A binder for this site on an integrase from an unclassified Variovorax had to deal with several kinds of chemistry in a small space: a cluster of positively charged arginines, an aromatic patch, and a glycine-containing loop whose exposed backbone would otherwise hydrogen-bond to water. All structures and binding outcomes described here were predicted by computation, and none was measured.

The target sequence, possibly a single domain of the protein: MDTLQARGNAPQAHDSVAVWFEPLLSERLSQAGFGTLKQLVRRINDAGMTWWYPVRGIGVRRAERVVQWLHEQQESTGMEVNLQSPRAQGRRHAP

The starting minibinder: SYESYKELKRIAKAKGSMSKEEFVKKVKAWMKRNGIKSIDELLDEYGDDEIDYQLKDNKKALN

Co-folded model of the target and the binder:
Amino acid sequence: MDTLQARGNAPQAHDSVAVWFEPLLSERLSQAGFGTLKQLVRRINDAGMTWWYPVRGIGVRRAERVVQWLHEQQESTGMEVNLQSPRAQGRRHAP
Amino acid sequence: SYESYKELKRIAKAKGSMSKEEFVKKVKAWMKRNGIKSIDELLDEYGDDEIDYQLKDNKKALN
Repeated sequence: MDTLQARGNAPQAHDSVAVWFEPLLSERLSQAGFGTLKQLVRRINDAGMTWWYPVRGIGVRRAERVVQWLHEQQESTGMEVNLQSPRAQGRRHAP
Repeated sequence: SYESYKELKRIAKAKGSMSKEEFVKKVKAWMKRNGIKSIDELLDEYGDDEIDYQLKDNKKALN
């Protein structure tokens, strides 16, 4: 209801995945039950490296980018995310 | 999904045992089944080092 944003353009835990991810990806995540960043982080932390396995249309490379992006947003969302695999470090936009 | 990734992986591993035309047909069929509309989307979603390597020479044919 409030159209003014005191927090600016930083990701928040309660944000819909549709705010931050491409439309098709956000649709697939929502259909799997992960409609907010908080729900998505909980799935990732609960399931670990297998979190994306049942999600229609998502693959391993996209799944890795999603986890990395959420990890990079820990300060704004307040949610800790476990990295699933080591890789060369780089900052990424949301996948 | 993991099942879709495993299917693509099998196709990529079998590249050397089929013609280029047959390989392209199998990848296109997989793309259609999985709602993937381009090779760039495929690699962006499902790529790994082997899949990238096996599909690189066929990018034009798959778009």

On the target, W52 and Y53 formed the aromatic patch, the loop ran from P54 to G59, and the following helix carried V60, R61, R62 and R65. The binder met this surface with its N-terminus and helices 1, 3 and 4. Each step made one or two replacements in the best design so far, called the reference.

## Step 1: D52W

The binder's D52, in helix 4, formed a salt bridge with target R61 and was replaced by tryptophan. The predicted consequence for complex formation was a loss. The variant could not be placed on the target with confidence, but a reasonable inference was that an indole could not make up for the missing charge pair.

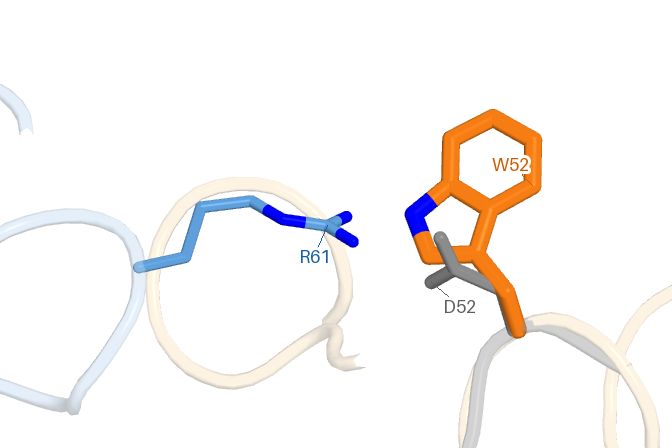
D52W near target R61, with the variant laid onto the reference pose, the old side chain gray, the new one orange and the target residue blue. These views use one predicted model apiece and draw its polar contacts as dashes; the discussion ignores those that don't recur across predictions.

## Step 2: D49F

D49F put an aromatic ring at a helix 4 position that had no persistent contact with the target. With this replacement engineered in, the target was expected to find the binder an essentially unchanged partner, and the reference was kept. No reliable pose emerged, though the neutral result suited a side chain lying outside the interface.

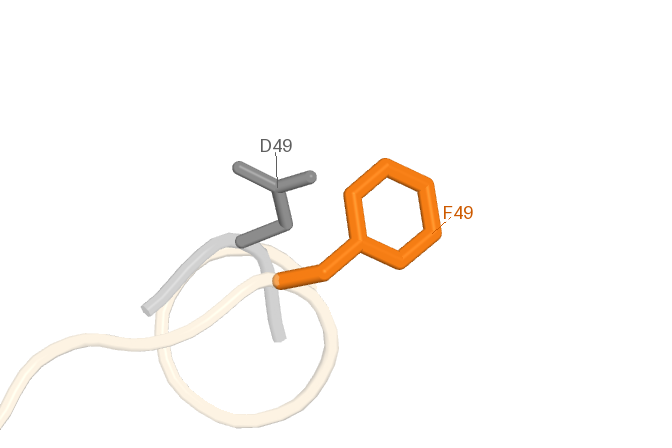
D49F on the binder, with no target residue near enough to be drawn.

## Step 3: E45D/Y46H

This step altered neighbours in the binder's helix 3. E45 made main-chain hydrogen bonds with target V60, R61 and R62, and also lay against R62 in a salt bridge, while Y46 rested on target I58 and G59. The E45D/Y46H mutant was predicted to bind less avidly than the reference. Its placement was uncertain, and either the shorter acid or the smaller, more polar ring could have been responsible.

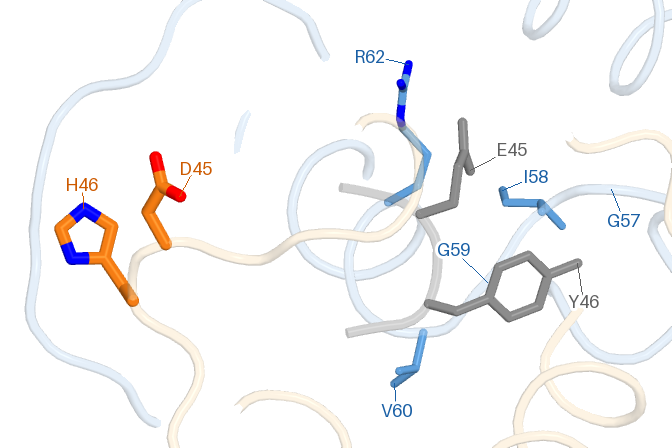
E45D/Y46H superimposed on the reference pose, with target G57, I58, G59, V60 and R62.

## Step 4: S1A/Y46L

S1A changed the binder's first residue, whose backbone paired with that of target V55 and I58, and Y46L replaced the ring covering target I58 and G59. Per the model, the pair probably lowered affinity, and it gave no dependable pose. Since alanine can make the same backbone bonds as serine, suspicion fell on the loss of a flat ring over the loop, but neither replacement was tested alone.

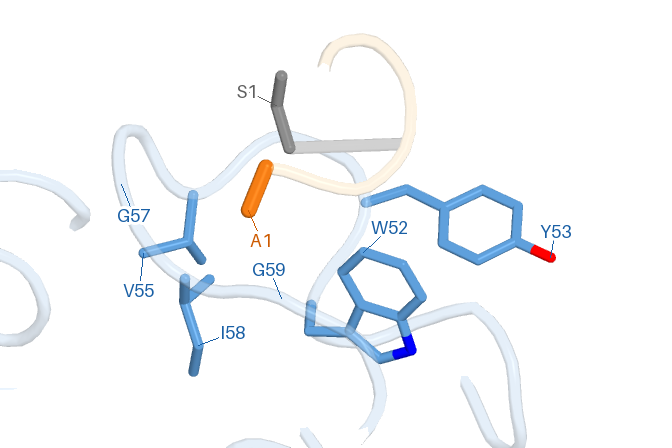
S1A laid onto the reference pose, among target W52, Y53, V55 and G57 to G59.

## Step 5: D48Y

The binder's D48, in the loop between helices 3 and 4, only grazed target R61. Replacing it with tyrosine brought a computed loss in complex formation, with no well-defined binding geometry. So slight a contact did not explain the result, although longer-range attraction between the acid and the target's arginines may have mattered.

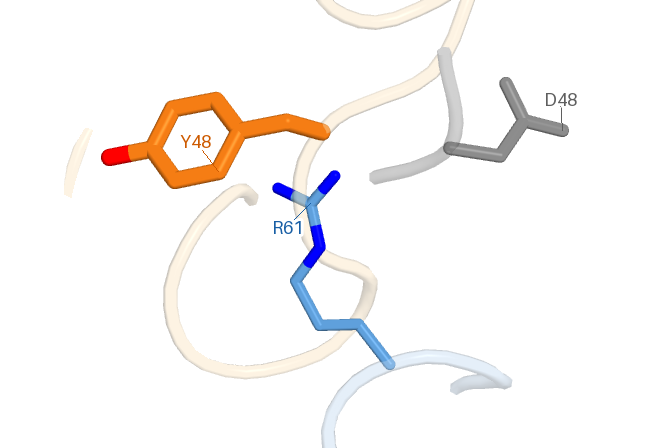
D48Y overlaid on the reference pose beside target R61.

## Step 6: E41A/D52I

Two binder acids were removed together: E41 in helix 3, which had no lasting target contact, and D52, the partner of target R61. Carrying E41A/D52I, the binder was expected to be a looser partner for the target. Its contacts could not be assigned. Loss of the salt bridge would agree with step 1, though a contribution from E41A could not be excluded.

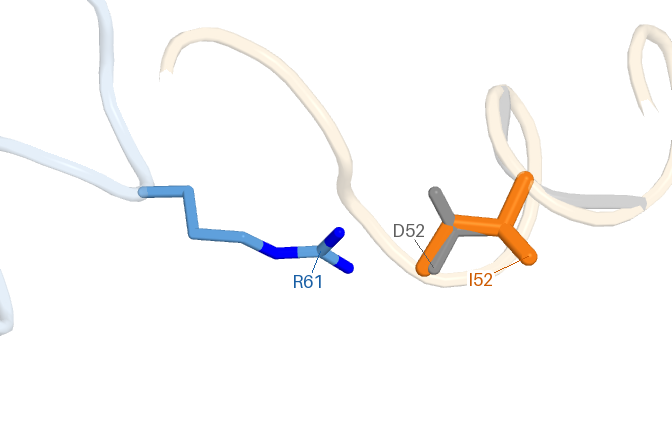
D52I and target R61, with the variant placed on the reference pose.

## Step 7: Y2E

The binder's Y2, in helix 1, lay against target W52 and Y53 and shared a backbone hydrogen bond with the latter. The Y2E mutant was predicted to bind less avidly than the reference. No trustworthy pose was found. A carboxylate is costly to strip of water and offers little surface to aromatic rings, which probably outweighed any attraction to the arginines elsewhere in the site.

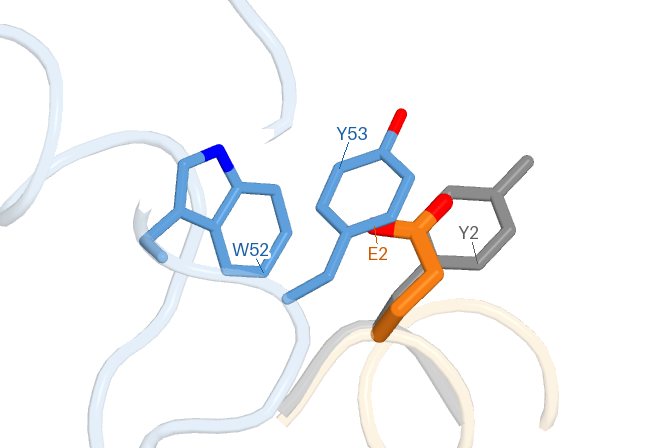
Y2E superimposed on the reference pose next to target W52 and Y53.

## Step 8: Y2N/D52E

Here asparagine replaced the binder tyrosine that sat on target W52 and Y53, and the acid facing target R61 grew by one methylene. Per the model, Y2N/D52E probably reduced affinity. The arrangement of the complex was unresolved. Because D52E preserved the charge, the missing ring was the likelier cause, but the longer acid might also have fitted poorly.

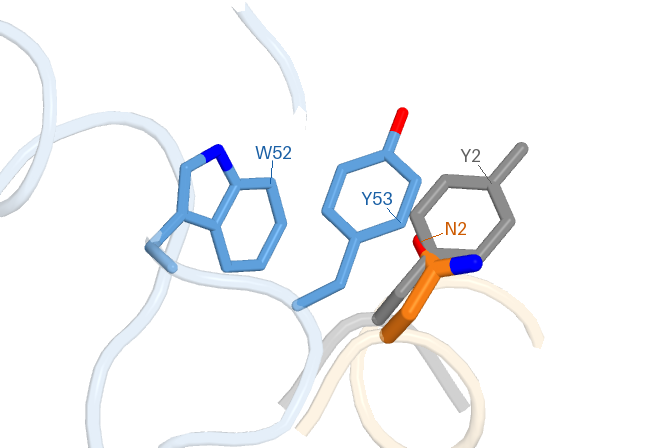
Y2N laid onto the reference pose, with target W52 and Y53.

## Step 9: D44E/E45L

In helix 3, the binder's D44 formed salt bridges with target R62 and R65, and its backbone hydrogen-bonded to R65. Its neighbour E45 paired with target R62 and bonded to the main chain from V60 to R62. For D44E/E45L, the predicted effect on complex formation was a gain, and this design became the reference.

E44 kept the salt bridges but not the backbone bond to target R65. L45 still leaned on target R62, its backbone now bonded with G59 and R62, and the binder's Y46 extended its packing to target G57. A charge at position 45 was evidently dispensable in this setting. Helix 3 may have settled better against the loop, though the credit could not be divided between the replacements.

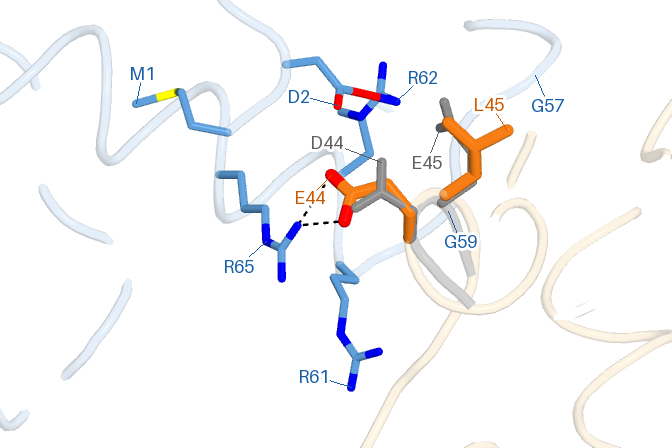
D44E/E45L with nearby target residues, including G57, G59, R61, R62 and R65.

## Step 10: Y5D/D48H

The binder's Y5, in helix 1, was in contact with target W52 and V60, while its D48 just brushed target V60 and R61. With Y5D/D48H built in, the target was predicted to find the binder a looser partner than the new reference. There was no secure pose to inspect. Putting a charge against nonpolar side chains was a plausible cost, but removal of D48 had also been unfavorable in step 5.

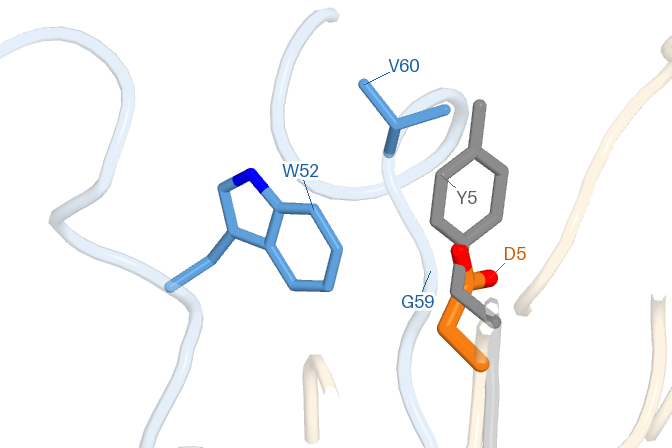
Y5D beside target W52, G59 and V60.

## Step 11: Y5W

Y5W enlarged the binder ring that rested on target W52 and V60. This mutant was expected to bind less avidly than the reference, and it could not be positioned reliably. Aromatic character alone appeared insufficient here, perhaps because the space suited the size and shape of tyrosine.

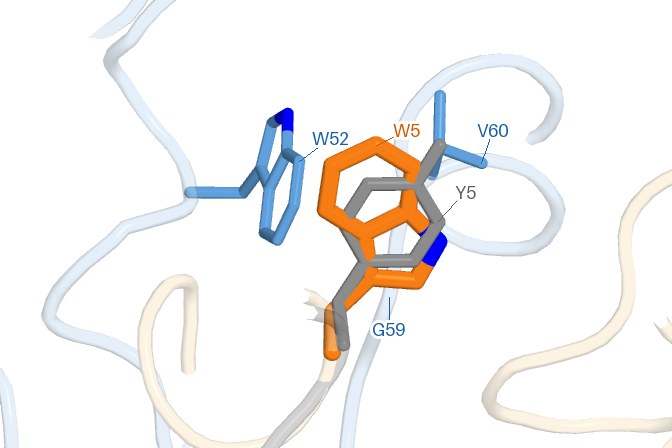
Y5W with target W52, G59 and V60.

## Step 12: Y2K

Lysine took the place of the binder's Y2, which contacted target W52 and Y53. Per the model, Y2K probably lowered affinity by a large margin, and no convincing pose remained. Acidic, neutral polar and basic replacements had now all appeared in poorer designs, pointing to loss of the ring as the shared problem. A positive charge near an arginine-rich surface may have added to it.

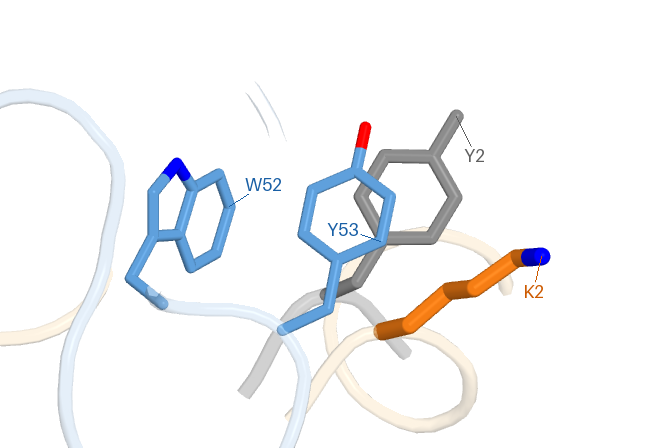
Y2K next to target W52 and Y53.

## Step 13: E3R/L43Y

The binder's E3, in helix 1, made only glancing contact with target Y53, and its L43, in helix 3, hydrogen-bonded through the backbone to target R61. The modelled consequence of E3R/L43Y for complex formation was a loss. The new geometry was uncertain, and the old contacts offered no clear explanation. Added positive charge or a bulky ring disturbing helix 3 were both possibilities.

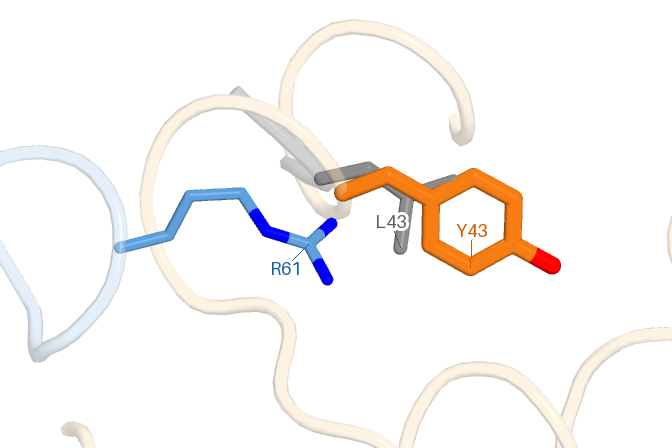
L43Y near target R61.

## Step 14: L45S

The binder's L45 lay against target R62 and made main-chain hydrogen bonds with G59 and R62. With serine engineered in at this position, the target was predicted to find the binder a far tighter partner. L45S was carried forward with D44E as the reference.

The S45 hydroxyl hydrogen-bonded to the backbone of target G57 and G59, while its main chain bonded with V60, R61 and R62. Contacts also appeared farther away: the backbones of binder R33 and G35 bonded to target R56 and R28 respectively, and binder E41 formed a salt bridge with target R28. The first turn of a helix has unpaired amide groups, and a small polar residue probably let the binder nestle against them while also satisfying the preceding loop. That closer fit may have brought the more distant contacts within reach.

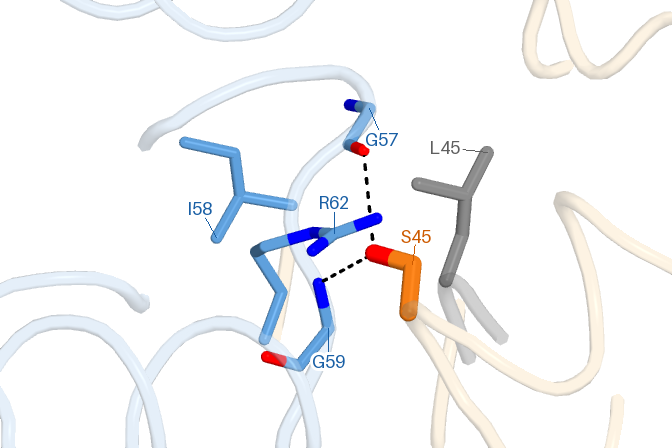
L45S among target G57, I58, G59 and R62.

## Step 15: Y2E

Y2E was now made in the serine-containing reference, where the binder's Y2 still lay on target W52 and Y53 and bonded to the Y53 backbone. The mutant was predicted to bind far less avidly than the reference. E2 still touched target Y53, but the W52 contact and the backbone bond were gone, as was a hydrogen bond from binder Y46 to the backbone of target G57. The ring seemed to be an anchor that the improved fit at position 45 could not replace.

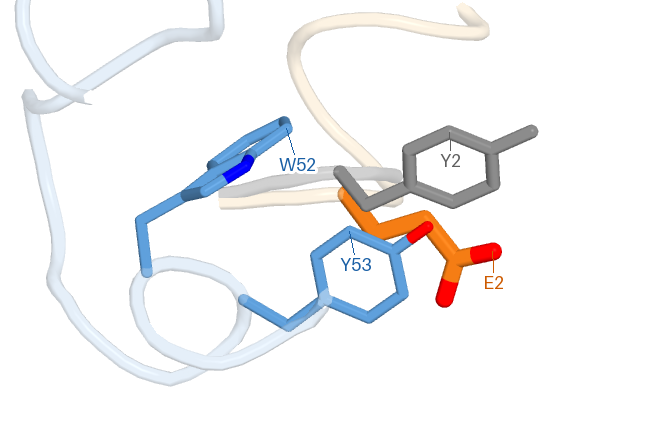
Y2E beside target W52 and Y53.

## Step 16: L43D/S45W

This pair replaced the binder's L43, whose backbone bonded to target R61, and S45, which engaged the target backbone at G57 and from G59 to R62. Per the model, L43D/S45W probably cut affinity sharply.

D43 retained the bond to target R61. W45 packed against target L25, I58 and R62 and made main-chain bonds with G59, R61 and R62, and binder E44 gained packing on R62. However, the hydroxyl's bonds vanished, along with the outlying contacts to target R56 and R28. The indole may have wedged the partners into a poorer orientation despite the extra packing, though an aspartate in place of leucine could also have destabilized helix 3.

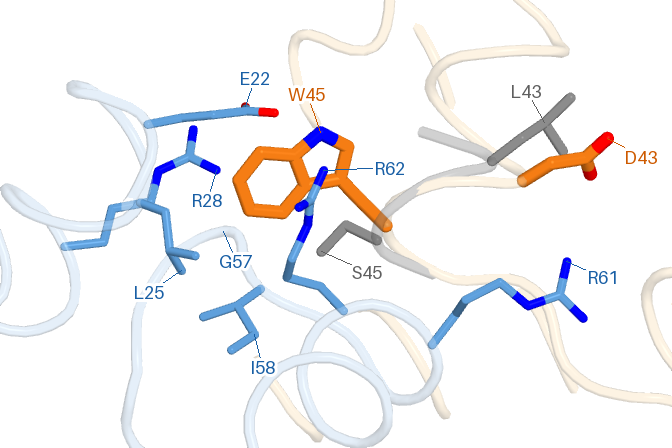
L43D/S45W with target residues including L25, R28, I58, R61 and R62.

## Step 17: D52G

D52G removed the binder side chain that formed a salt bridge with target R61. The predicted result for complex formation was a loss. G52 made no sustained target contact, and the hydrogen bonds from binder L43 to target R61 and from binder Y46 to target G57 disappeared, although E44 gained a main-chain bond with target R62. The aspartate probably held R61 in position for its other interactions, consistent with the earlier losses when it was replaced. Glycine may also have loosened helix 4.

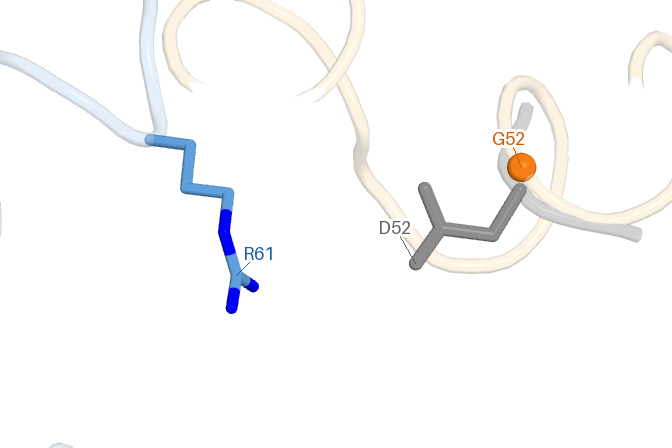
D52G and target R61.

## What the target favored

The best design was that of step 14, D44E/E45S relative to the start. It was predicted to bind far better than the starting minibinder, and its interface was modelled with confidence.

Its sequence: SYESYKELKRIAKAKGSMSKEEFVKKVKAWMKRNGIKSIDELLESYGDDEIDYQLKDNKKALN

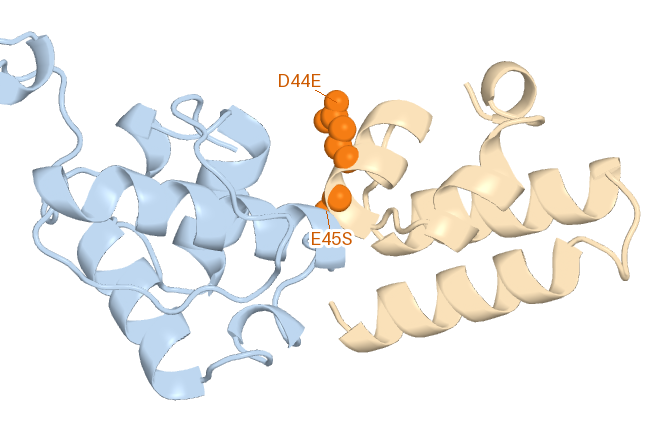
The whole final complex, with the target pale blue, the binder pale orange and the side chains changed by D44E/E45S as orange spheres.

The predictions favored a binder that complemented the target's exposed backbone. Serine was the best residue tried at binder position 45, small and able to hydrogen-bond where the target loop entered the helix. The binder's Y46 covered target G57 to G59, and the backbone of its S1 paired with target V55 and I58. On the aromatic patch, tyrosines were preferred at binder positions 2 and 5, the first against target W52 and Y53 and the second against W52 and V60.

Around this core, the favored design set binder acids against target arginines: D52 with R61, E41 with R28, and E44 with R62, although E44 also sat near the like charge of target E22 and its benefit was never isolated. The backbones of binder R33, G35 and L43 supplied further bonds to arginines. The predictions argued against trading the interface tyrosines for charged or smaller residues, removing the acids at binder positions 48 and 52, or adding bulk at positions 5 and 45, where a close fit appeared to matter more than extra surface.